A proline near the end of the target, a cupin domain protein from Planctomycetaceae, is the landmark of this site. It belongs to a proline-rich tail that lies along the first helix of a 79-residue, three-helix minibinder.

Target sequence: MRIQKLFRTTFYSYCVCWIVVCTTSVAITAEPKVHVKILRSDSLEVLQEGKPTKATMLEVTLDPLAGSPPHRHPGAVSGYVAEGTFEFQVGDGPLQTFKAGDTFFEPAMILHRVGRNPDPEKRTRLIVTMVHPADARQLVIPEPPEKN

Starting binder: QSIDEMQDELDVNIMQMNLYGIARPIRDFMRANGASEEQLEDYDDFLDEVEELFEKYQGVDQIEAAEEEFEELAEELLQ

Structure prediction before any mutation:
Amino acid sequence: MRIQKLFRTTFYSYCVCWIVVCTTSVAITAEPKVHVKILRSDSLEVLQEGKPTKATMLEVTLDPLAGSPPHRHPGAVSGYVAEGTFEFQVGDGPLQTFKAGDTFFEPAMILHRVGRNPDPEKRTRLIVTMVHPADARQLVIPEPPEKN
Amino acid sequence: QSIDEMQDELDVNIMQMNLYGIARPIRDFMRANGASEEQLEDYDDFLDEVEELFEKYQGVDQIEAAEEEFEELAEELLQ
Repeated sequence: MRIQKLFRTTFYSYCVCWIVVCTTSVAITAEPKVHVKILRSDSLEVLQEGKPTKATMLEVTLDPLAGSPPHRHPGAVSGYVAEGTFEFQVGDGPLQTFKAGDTFFEPAMILHRVGRNPDPEKRTRLIVTMVHPADARQLVIPEPPEKN
Repeated sequence: QSIDEMQDELDVNIMQMNLYGIARPIRDFMRANGASEEQLEDYDDFLDEVEELFEKYQGVDQIEAAEEEFEELAEELLQ
């Protein structure tokens, strides 16, 4: 079966065209809604499983109504809500709503299911610190869609 | 590794995460609207190729090359 025949159905071709539009450089870069900036990263003298570690501090800014898709982190994350409202869920835990001044925690490799700014007008700003292996290649590990 | 290099890798990680965030609802929509198992398999194979693409290109300075390769994969899927 040729791929062209699979995509000639009106419906299936529509879905695939939507993927292309949403994932092209224009779609990917035109509306970044979650901004993540590394503020500092420091080597630690503590080993994790025989490997050097770092503490990396990040500023996360969520535009109104923005959220991150499901993901994991290679190290534990301690977070602080500097500004705004933050909806938060990890693992099989409850959906929580935090406000400025609140803190939160993500164990290493737990599934971060919800990280969202529910406010339609005001931004959310988080300060987080992750303690992770120094050789980690992905500080954000995207959760692929389930197959089957 | 410099902070700028770490930032570049992180930016690519976030692009891949955003792609997965879009891809999952689309797959669910396809299934709910009668996509065959073969069509879902072809879609999953496409996503696997895109995942390999993001593993290959891990810096913002490589983003144009990654975009070109993504467009080629998408065109093959749409044929």

That proline is target P142, and binder Q16, M17 and Y20 gather around it. The front of helix 1 follows a target strand carrying V36 and I38, while helix 2 meets the tip of the tail. All structures and outcomes here are computed, so each verdict comes from a prediction rather than an assay. Residues belong to the binder unless marked as the target's.

## Step 1: E38D, D44E, L77F

In helix 2, E38 has no lasting contact and D44 rests against target K147. L77, in helix 3, touches target V16. Under these mutations, predicted binding is essentially unaffected, so the starting design stays. The binder shifts, E44 keeps the lysine contact and F77 finds no regular partner, suggesting that the contact with target V16 is dispensable.

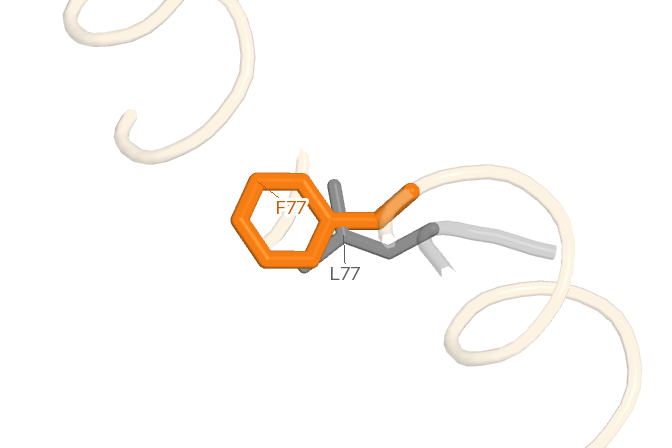
L77F, with the old binder laid onto the new pose: old side chain gray, new orange, and no target residue (blue in other close-ups) near enough to draw. Here and below, any dashes link polar atoms that lie close in one sampled model; the discussion ignores those that don't recur across predictions.

## Step 2: Q7I, L10I, R24H

All three sit in helix 1. Q7 hydrogen-bonds to the backbone of target V36 and I38, L10 nestles among target V36, I38 and V140, and R24 touches target P145 and pairs with target E146.

With these mutations, the binder is predicted to grip far worse, and they are dropped. No reliable pose emerges, so there are no new contacts to read. Isoleucine cannot make glutamine's side-chain hydrogen bonds, which is a plausible cause, but any of the three could contribute.

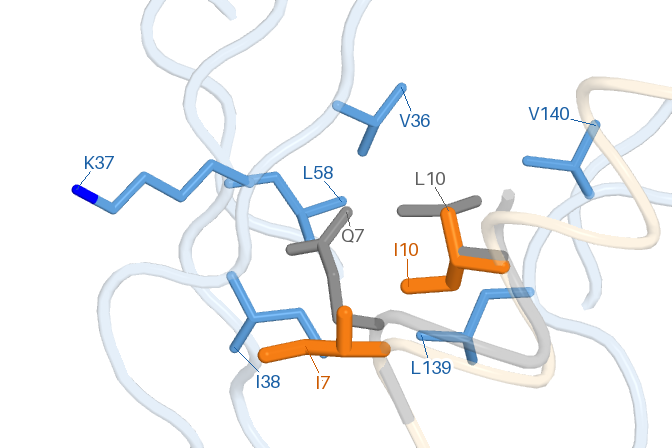
L10I and Q7I beside target V36, I38 and V140.

## Step 3: N13Q, N18M, E72R

In helix 1, N13 touches target Q138 and V140 and bonds to the backbone of target L139, while N18 grazes target P69. E72, in helix 3, has no regular partner. When these mutations go in, modelled binding improves, giving a new best design so far.

In a shifted pose, the longer Q13 bonds to the backbone of target R137, L139 and V140, and M18 lies against target V34 and P69. Extra polar reach and nonpolar contact could each help, but neither is isolated.

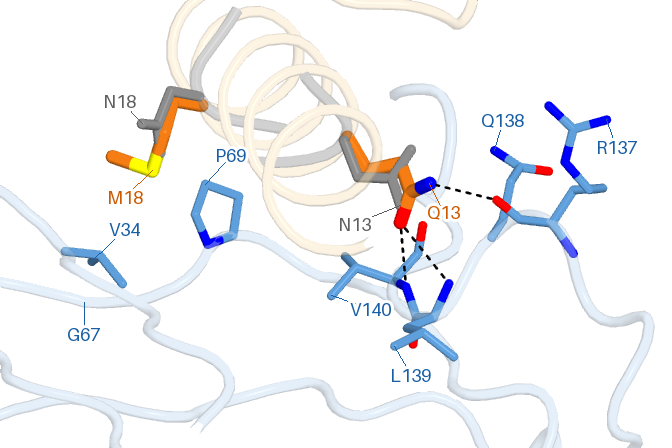
N13Q and N18M with target V34, P69 and R137 through V140.

## Step 4: I3L, E9Q, Q13N

Early in helix 1, I3 touches target I38 and R40, E9 brushes target R137, and Q13 holds the tail's backbone. In silico, these mutations should leave affinity about the same, and they are not kept. L3 moves to target R40 and S41, and N13 loses the backbone bonds. That tolerance argues against crediting Q13 alone for the previous gain.

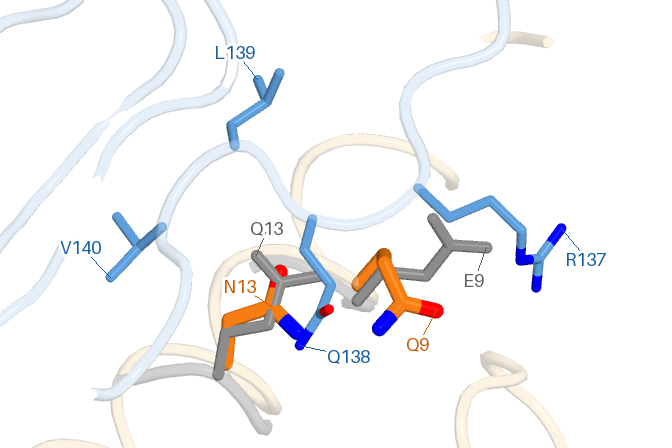
Q13N and E9Q beside target R137 through V140.

## Step 5: Y20F, R27Q, L40M

Y20 lies along target P142 through P145, R27 just reaches target N148, and L40 in helix 2 has no lasting contact. Under these mutations, predicted binding is far better, and all three carry forward.

F20 covers the same stretch as the tyrosine. Q27 hydrogen-bonds to target N148 and the backbone of target E146, while M40 touches target N148 and bonds to it through its own backbone. The pose shifts, and R24 gains target P70, P145 and the E143 backbone. Firmer anchoring of the tail is the likely reason, though no single mutation can claim it.

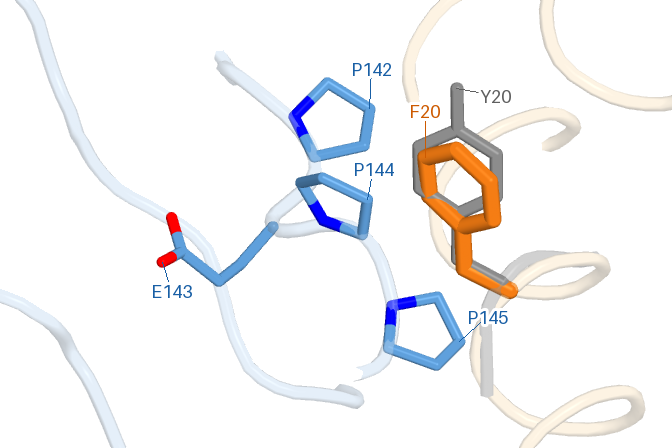
Y20F against target P142 through P145.

## Step 6: M6G, I14V, R31Q

Along helix 1, M6 touches target I38 and S41, I14 touches target V36 and V140, and R31 bonds to target N148. With these mutations, the computed grip is about the same, and they are set aside. G6 only skims target I38, V14 loses target V140, and Q31 preserves the hydrogen bond. The lost packing apparently matters little.

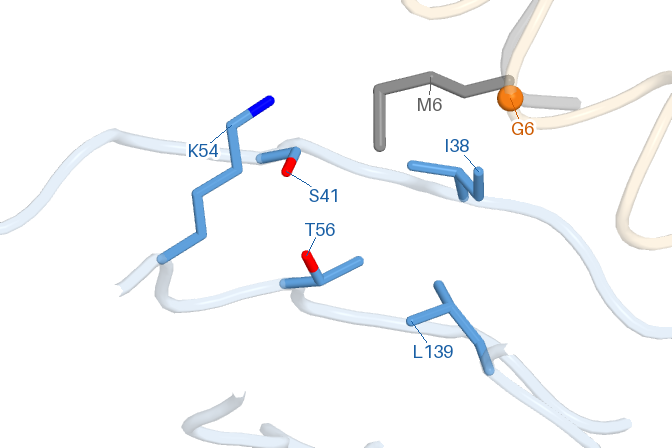
M6G near target I38, S41, K54 and T56.

## Step 7: I14L, M18F, L47F

I14 sits against target V36 and V140, M18 against target P69, and L47 in helix 2 against target P145 and K147. When these mutations enter the best design so far, predicted binding is greatly weakened, so they are discarded.

L14 keeps its partners, F18 adds target V34, and F47 loses target K147. These contacts hardly explain so large a drop. The pose shifts, perhaps because the rigid rings fit poorly where more adaptable side chains sat.

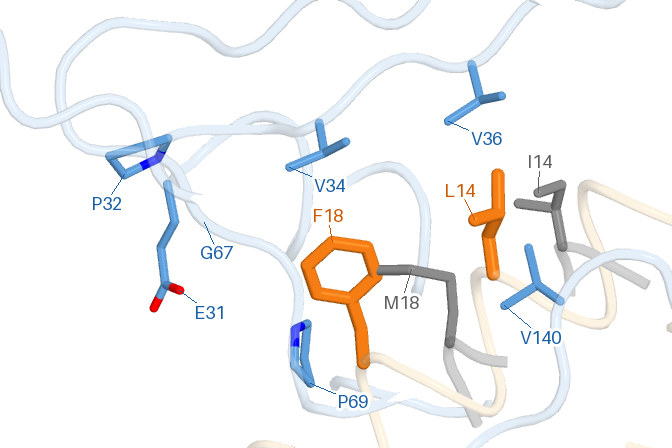
M18F and I14L with target V34, V36, P69 and V140.

## Step 8: I22K

I22, in helix 1, makes only glancing contact with target T23. In silico, I22K should raise affinity, and it joins the best design so far.

K22 forms a salt bridge with target E31, and as the pose adjusts, R24 gains a bond to the backbone of target P144. This lone mutation earns the credit, probably because a long, positive side chain reaches an acidic group that isoleucine cannot use.

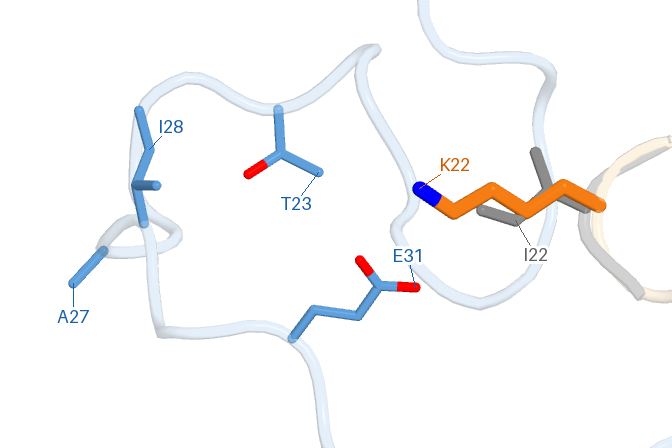
I22K among target T23, A27, I28 and E31.

## Step 9: I3V, I14V, E71A

I3 touches target I38 and R40, I14 touches target V36 and V140, and E71 in helix 3 has no regular partner. Under these mutations, expected binding is about unchanged, and none is retained. V3 keeps only target I38 and V14 only target V36, so both positions seem to tolerate a smaller branched side chain.

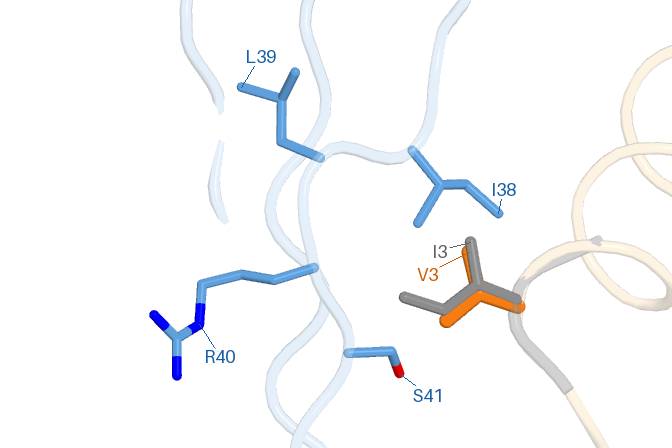
I3V beside target I38 through S41.

## Step 10: K22N

K22 holds the salt bridge to target E31. With K22N, the binder is predicted to grip far worse, so lysine stays. The binder adopts a different pose in which N22 merely brushes target P69. A short, neutral amide cannot replace the charge pair, which may help set the orientation of the whole binder.

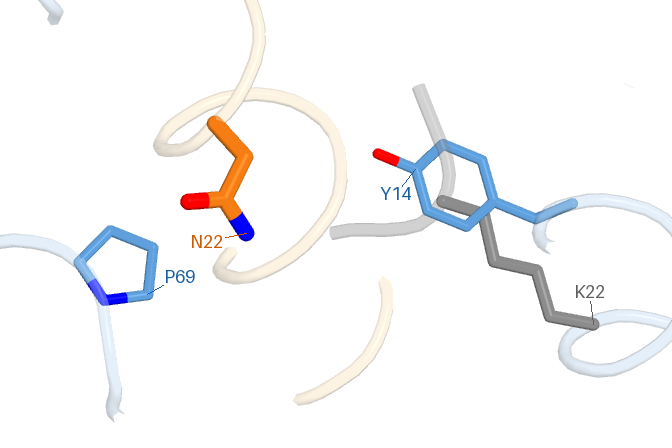
K22N, with the old binder laid onto the new pose, near target Y14 and P69.

## Step 11: F20Y, R24K, D44E

F20 lines target P142 through P145. R24 touches target P70 and P145 and bonds to the backbone of target E143 and P144, while D44 engages target K147 and N148. When these mutations are introduced, modelled binding is essentially unchanged, and they are not adopted.

Y20 and E44 reproduce the old contacts, whereas K24 keeps only target P145. Preserving the ring and both charges may be enough.

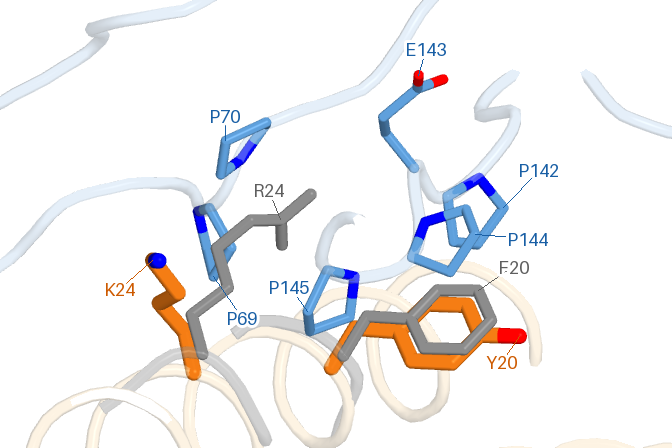
F20Y and R24K with target P70 and P142 through P145.

## Step 12: Y43W, V60A, A65R

Y43, in helix 2, grazes target P145 and N148. V60 and A65, in helix 3, make no lasting contact. In silico, these mutations should not appreciably alter affinity, and they are left out.

W43 settles on target P145 and bonds to the backbone of target E146, but R24, Q27 and M40 give up hydrogen bonds to the tail. Gains and losses may cancel.

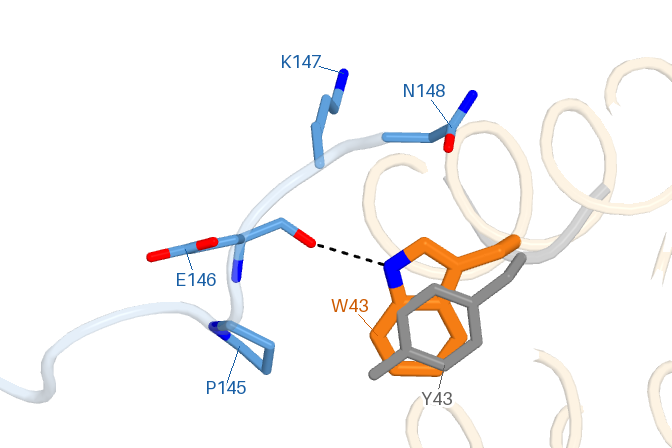
Y43W beside target P145 through N148.

## Step 13: Q16F

Q16 rests on target P142 from the middle of helix 1. Under Q16F, predicted binding is worse, so glutamine remains.

The ring scarcely reaches that proline. F54 gains target Q138 and P142, but F20 loses target E143 and R24 its bond to target P144. The bulkier side chain probably disturbs how the tail sits, even though aromatic rings often suit prolines.

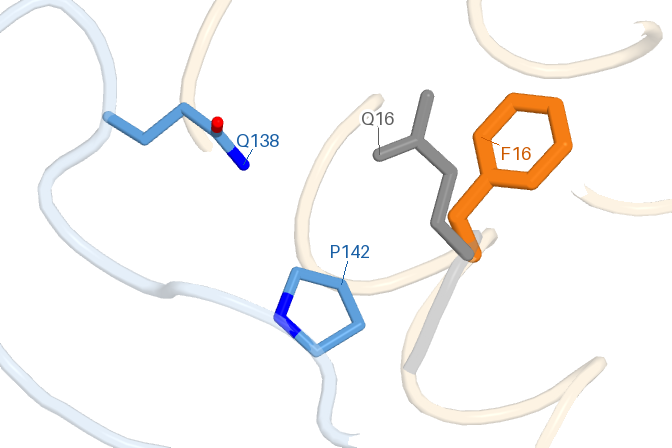
Q16F with target Q138 and P142.

## Step 14: M17L, R24F, E75F

M17 reaches between a target loop (S68, P69, H71) and the target tail (V140, P142). R24 bonds to the tail's backbone, and E75 in helix 3 has no regular partner. With these mutations, the modelled grip is worse, and they are rejected.

L17 loses target S68, F24 touches prolines but makes no hydrogen bonds, and L10, Q13 and I14 stop packing against target V140. Lysine at 24 also lacks those bonds without evident cost, so the lost charge or the branching at 17 is a likelier cause.

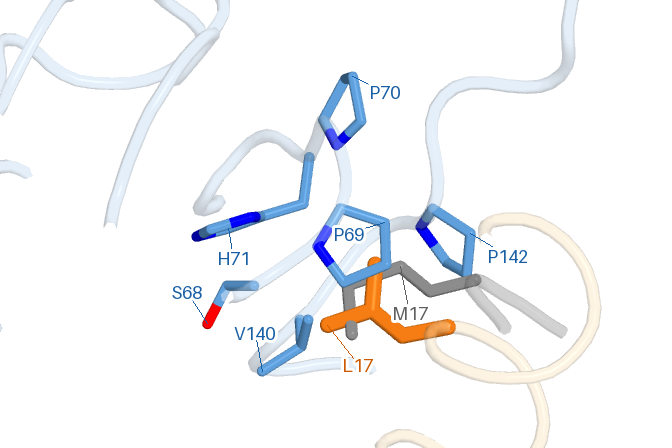
M17L among target S68, P69, H71, V140 and P142.

## Step 15: F20Y

F20 lies along target P142 through P145. When F20Y alone is introduced, predicted binding is essentially unchanged, and phenylalanine stays. Tyrosine covers the same residues, so the ring seems to matter more than the hydroxyl. This points toward R27Q, L40M or both as the source of the gain in step 5.

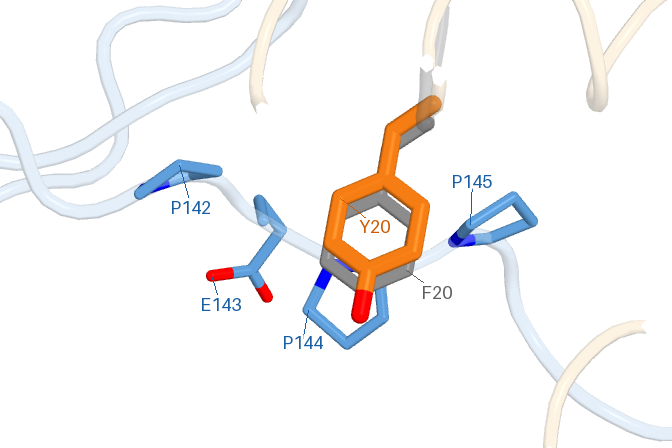
F20Y against target P142 through P145.

## Step 16: L10W, Q16I, M17H

L10 touches target V36, I38 and V140, Q16 touches target P142, and M17 spans the target's loop and tail. In silico, these mutations should lower affinity sharply, and they are dropped.

W10 adds target L58, M130 and L139, but I16 hardly meets target P142, and H17 loses target S68 and P142. Q13 and I14 also lose their packing against target V140. Tryptophan may crowd its neighbours while the other changes loosen the hold on the proline, though the effects cannot be separated.

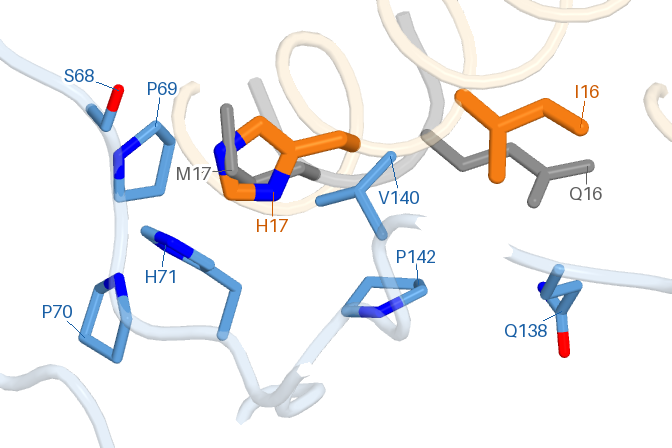
M17H and Q16I with target S68, P69, H71, V140 and P142.

## Step 17: R24K

R24 touches target P70 and P145 and bonds to the backbone of target E143 and P144. Under R24K, computed binding is about the same, and arginine is retained. K24 keeps only target P145, so the backbone bonds look optional when a long, positive side chain remains.

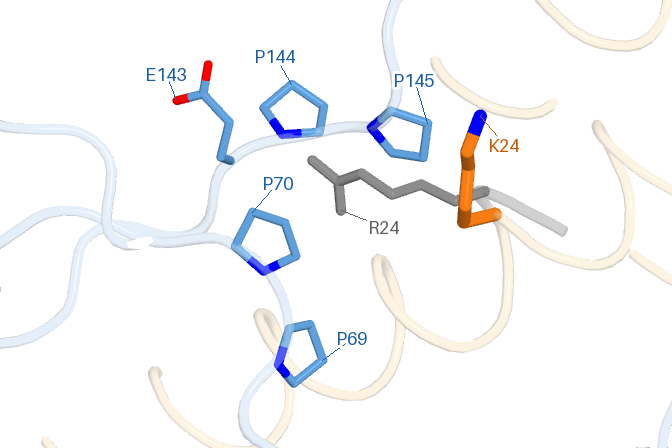
R24K near target P70 and E143 through P145.

## Step 18: F29Y

F29, late in helix 1, leans on target F11. With F29Y, the binder is expected to grip about as well, and the mutation is not kept. Y29 has no lasting contact, which suggests that this aromatic pairing contributes little.

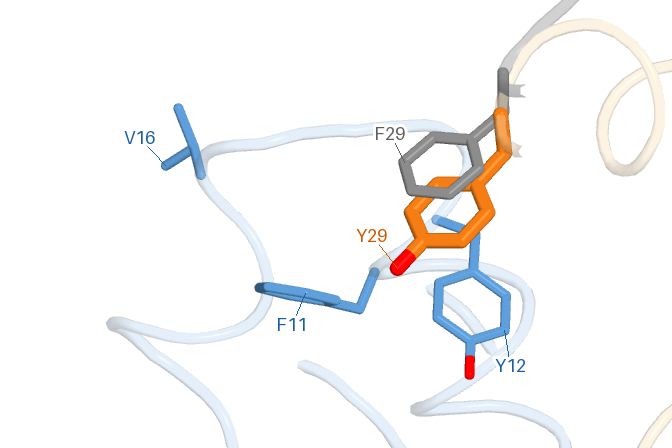
F29Y near target F11, Y12 and V16.

## Step 19: E9Q, F29Y, Y43W

E9 brushes target R137, F29 touches target F11, and Y43 grazes target P145 and N148. When these mutations go in, predicted binding is essentially unchanged, and the best design so far stands.

Q9 remains marginal, Y29 meets target T10, and W43 again engages target P145 and the E146 backbone. R24 and Q27 lose hydrogen bonds, so this looks like another even trade.

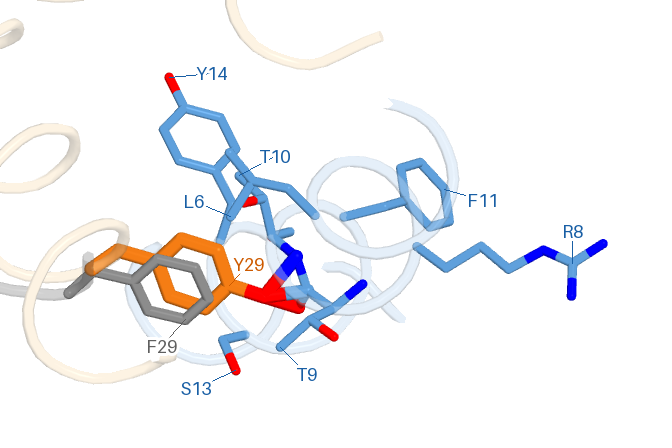
F29Y near target T9, T10, F11 and Y14.

## What this target wants

The best design overall comes from step 8 and carries N13Q, N18M, Y20F, I22K, R27Q, L40M and E72R. It is predicted to bind far better than the start, with a confidently modelled interface.

Final binder: QSIDEMQDELDVQIMQMMLFGKARPIQDFMRANGASEEQMEDYDDFLDEVEELFEKYQGVDQIEAAEEEFERLAEELLQ

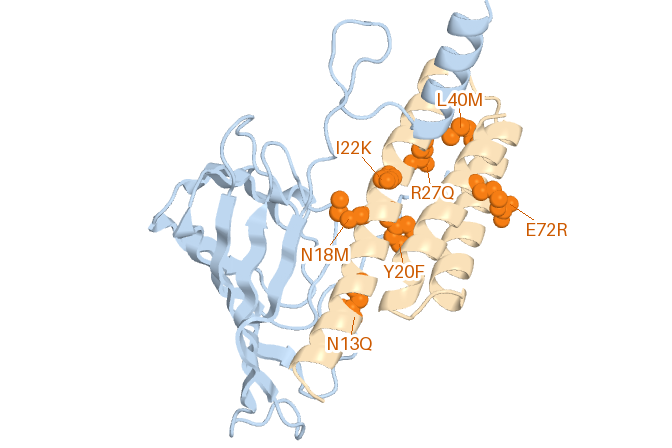
The final complex, with the target pale blue, the binder pale orange and side chains that differ from the start as orange spheres.

The predictions favor a first helix that spans the target's strand, loop and tail. Its modelled core uses Q7 for backbone hydrogen bonds, a medium-sized aliphatic L10, Q16 against target P142, a flexible M17 between loop and tail, and either phenylalanine or tyrosine at 20 along the prolines.

The clearest single preference is lysine at 22, facing target E31. The predictions also favor Q27 and M40 together at the tail's tip, and the group that brings Q13 and M18. Arginine and lysine serve about equally at 24, while positions 3, 6, 9, 29 and 43 tolerate the changes tried.

They disfavor asparagine at 22 and phenylalanine at 16. Combinations that replace Q7, L10 or M17, remove the charge at 24, or put rings at 18 and 47 also fare poorly, although the blame there cannot be assigned to one mutation. Larger side chains often touch more of this target without improving predicted binding.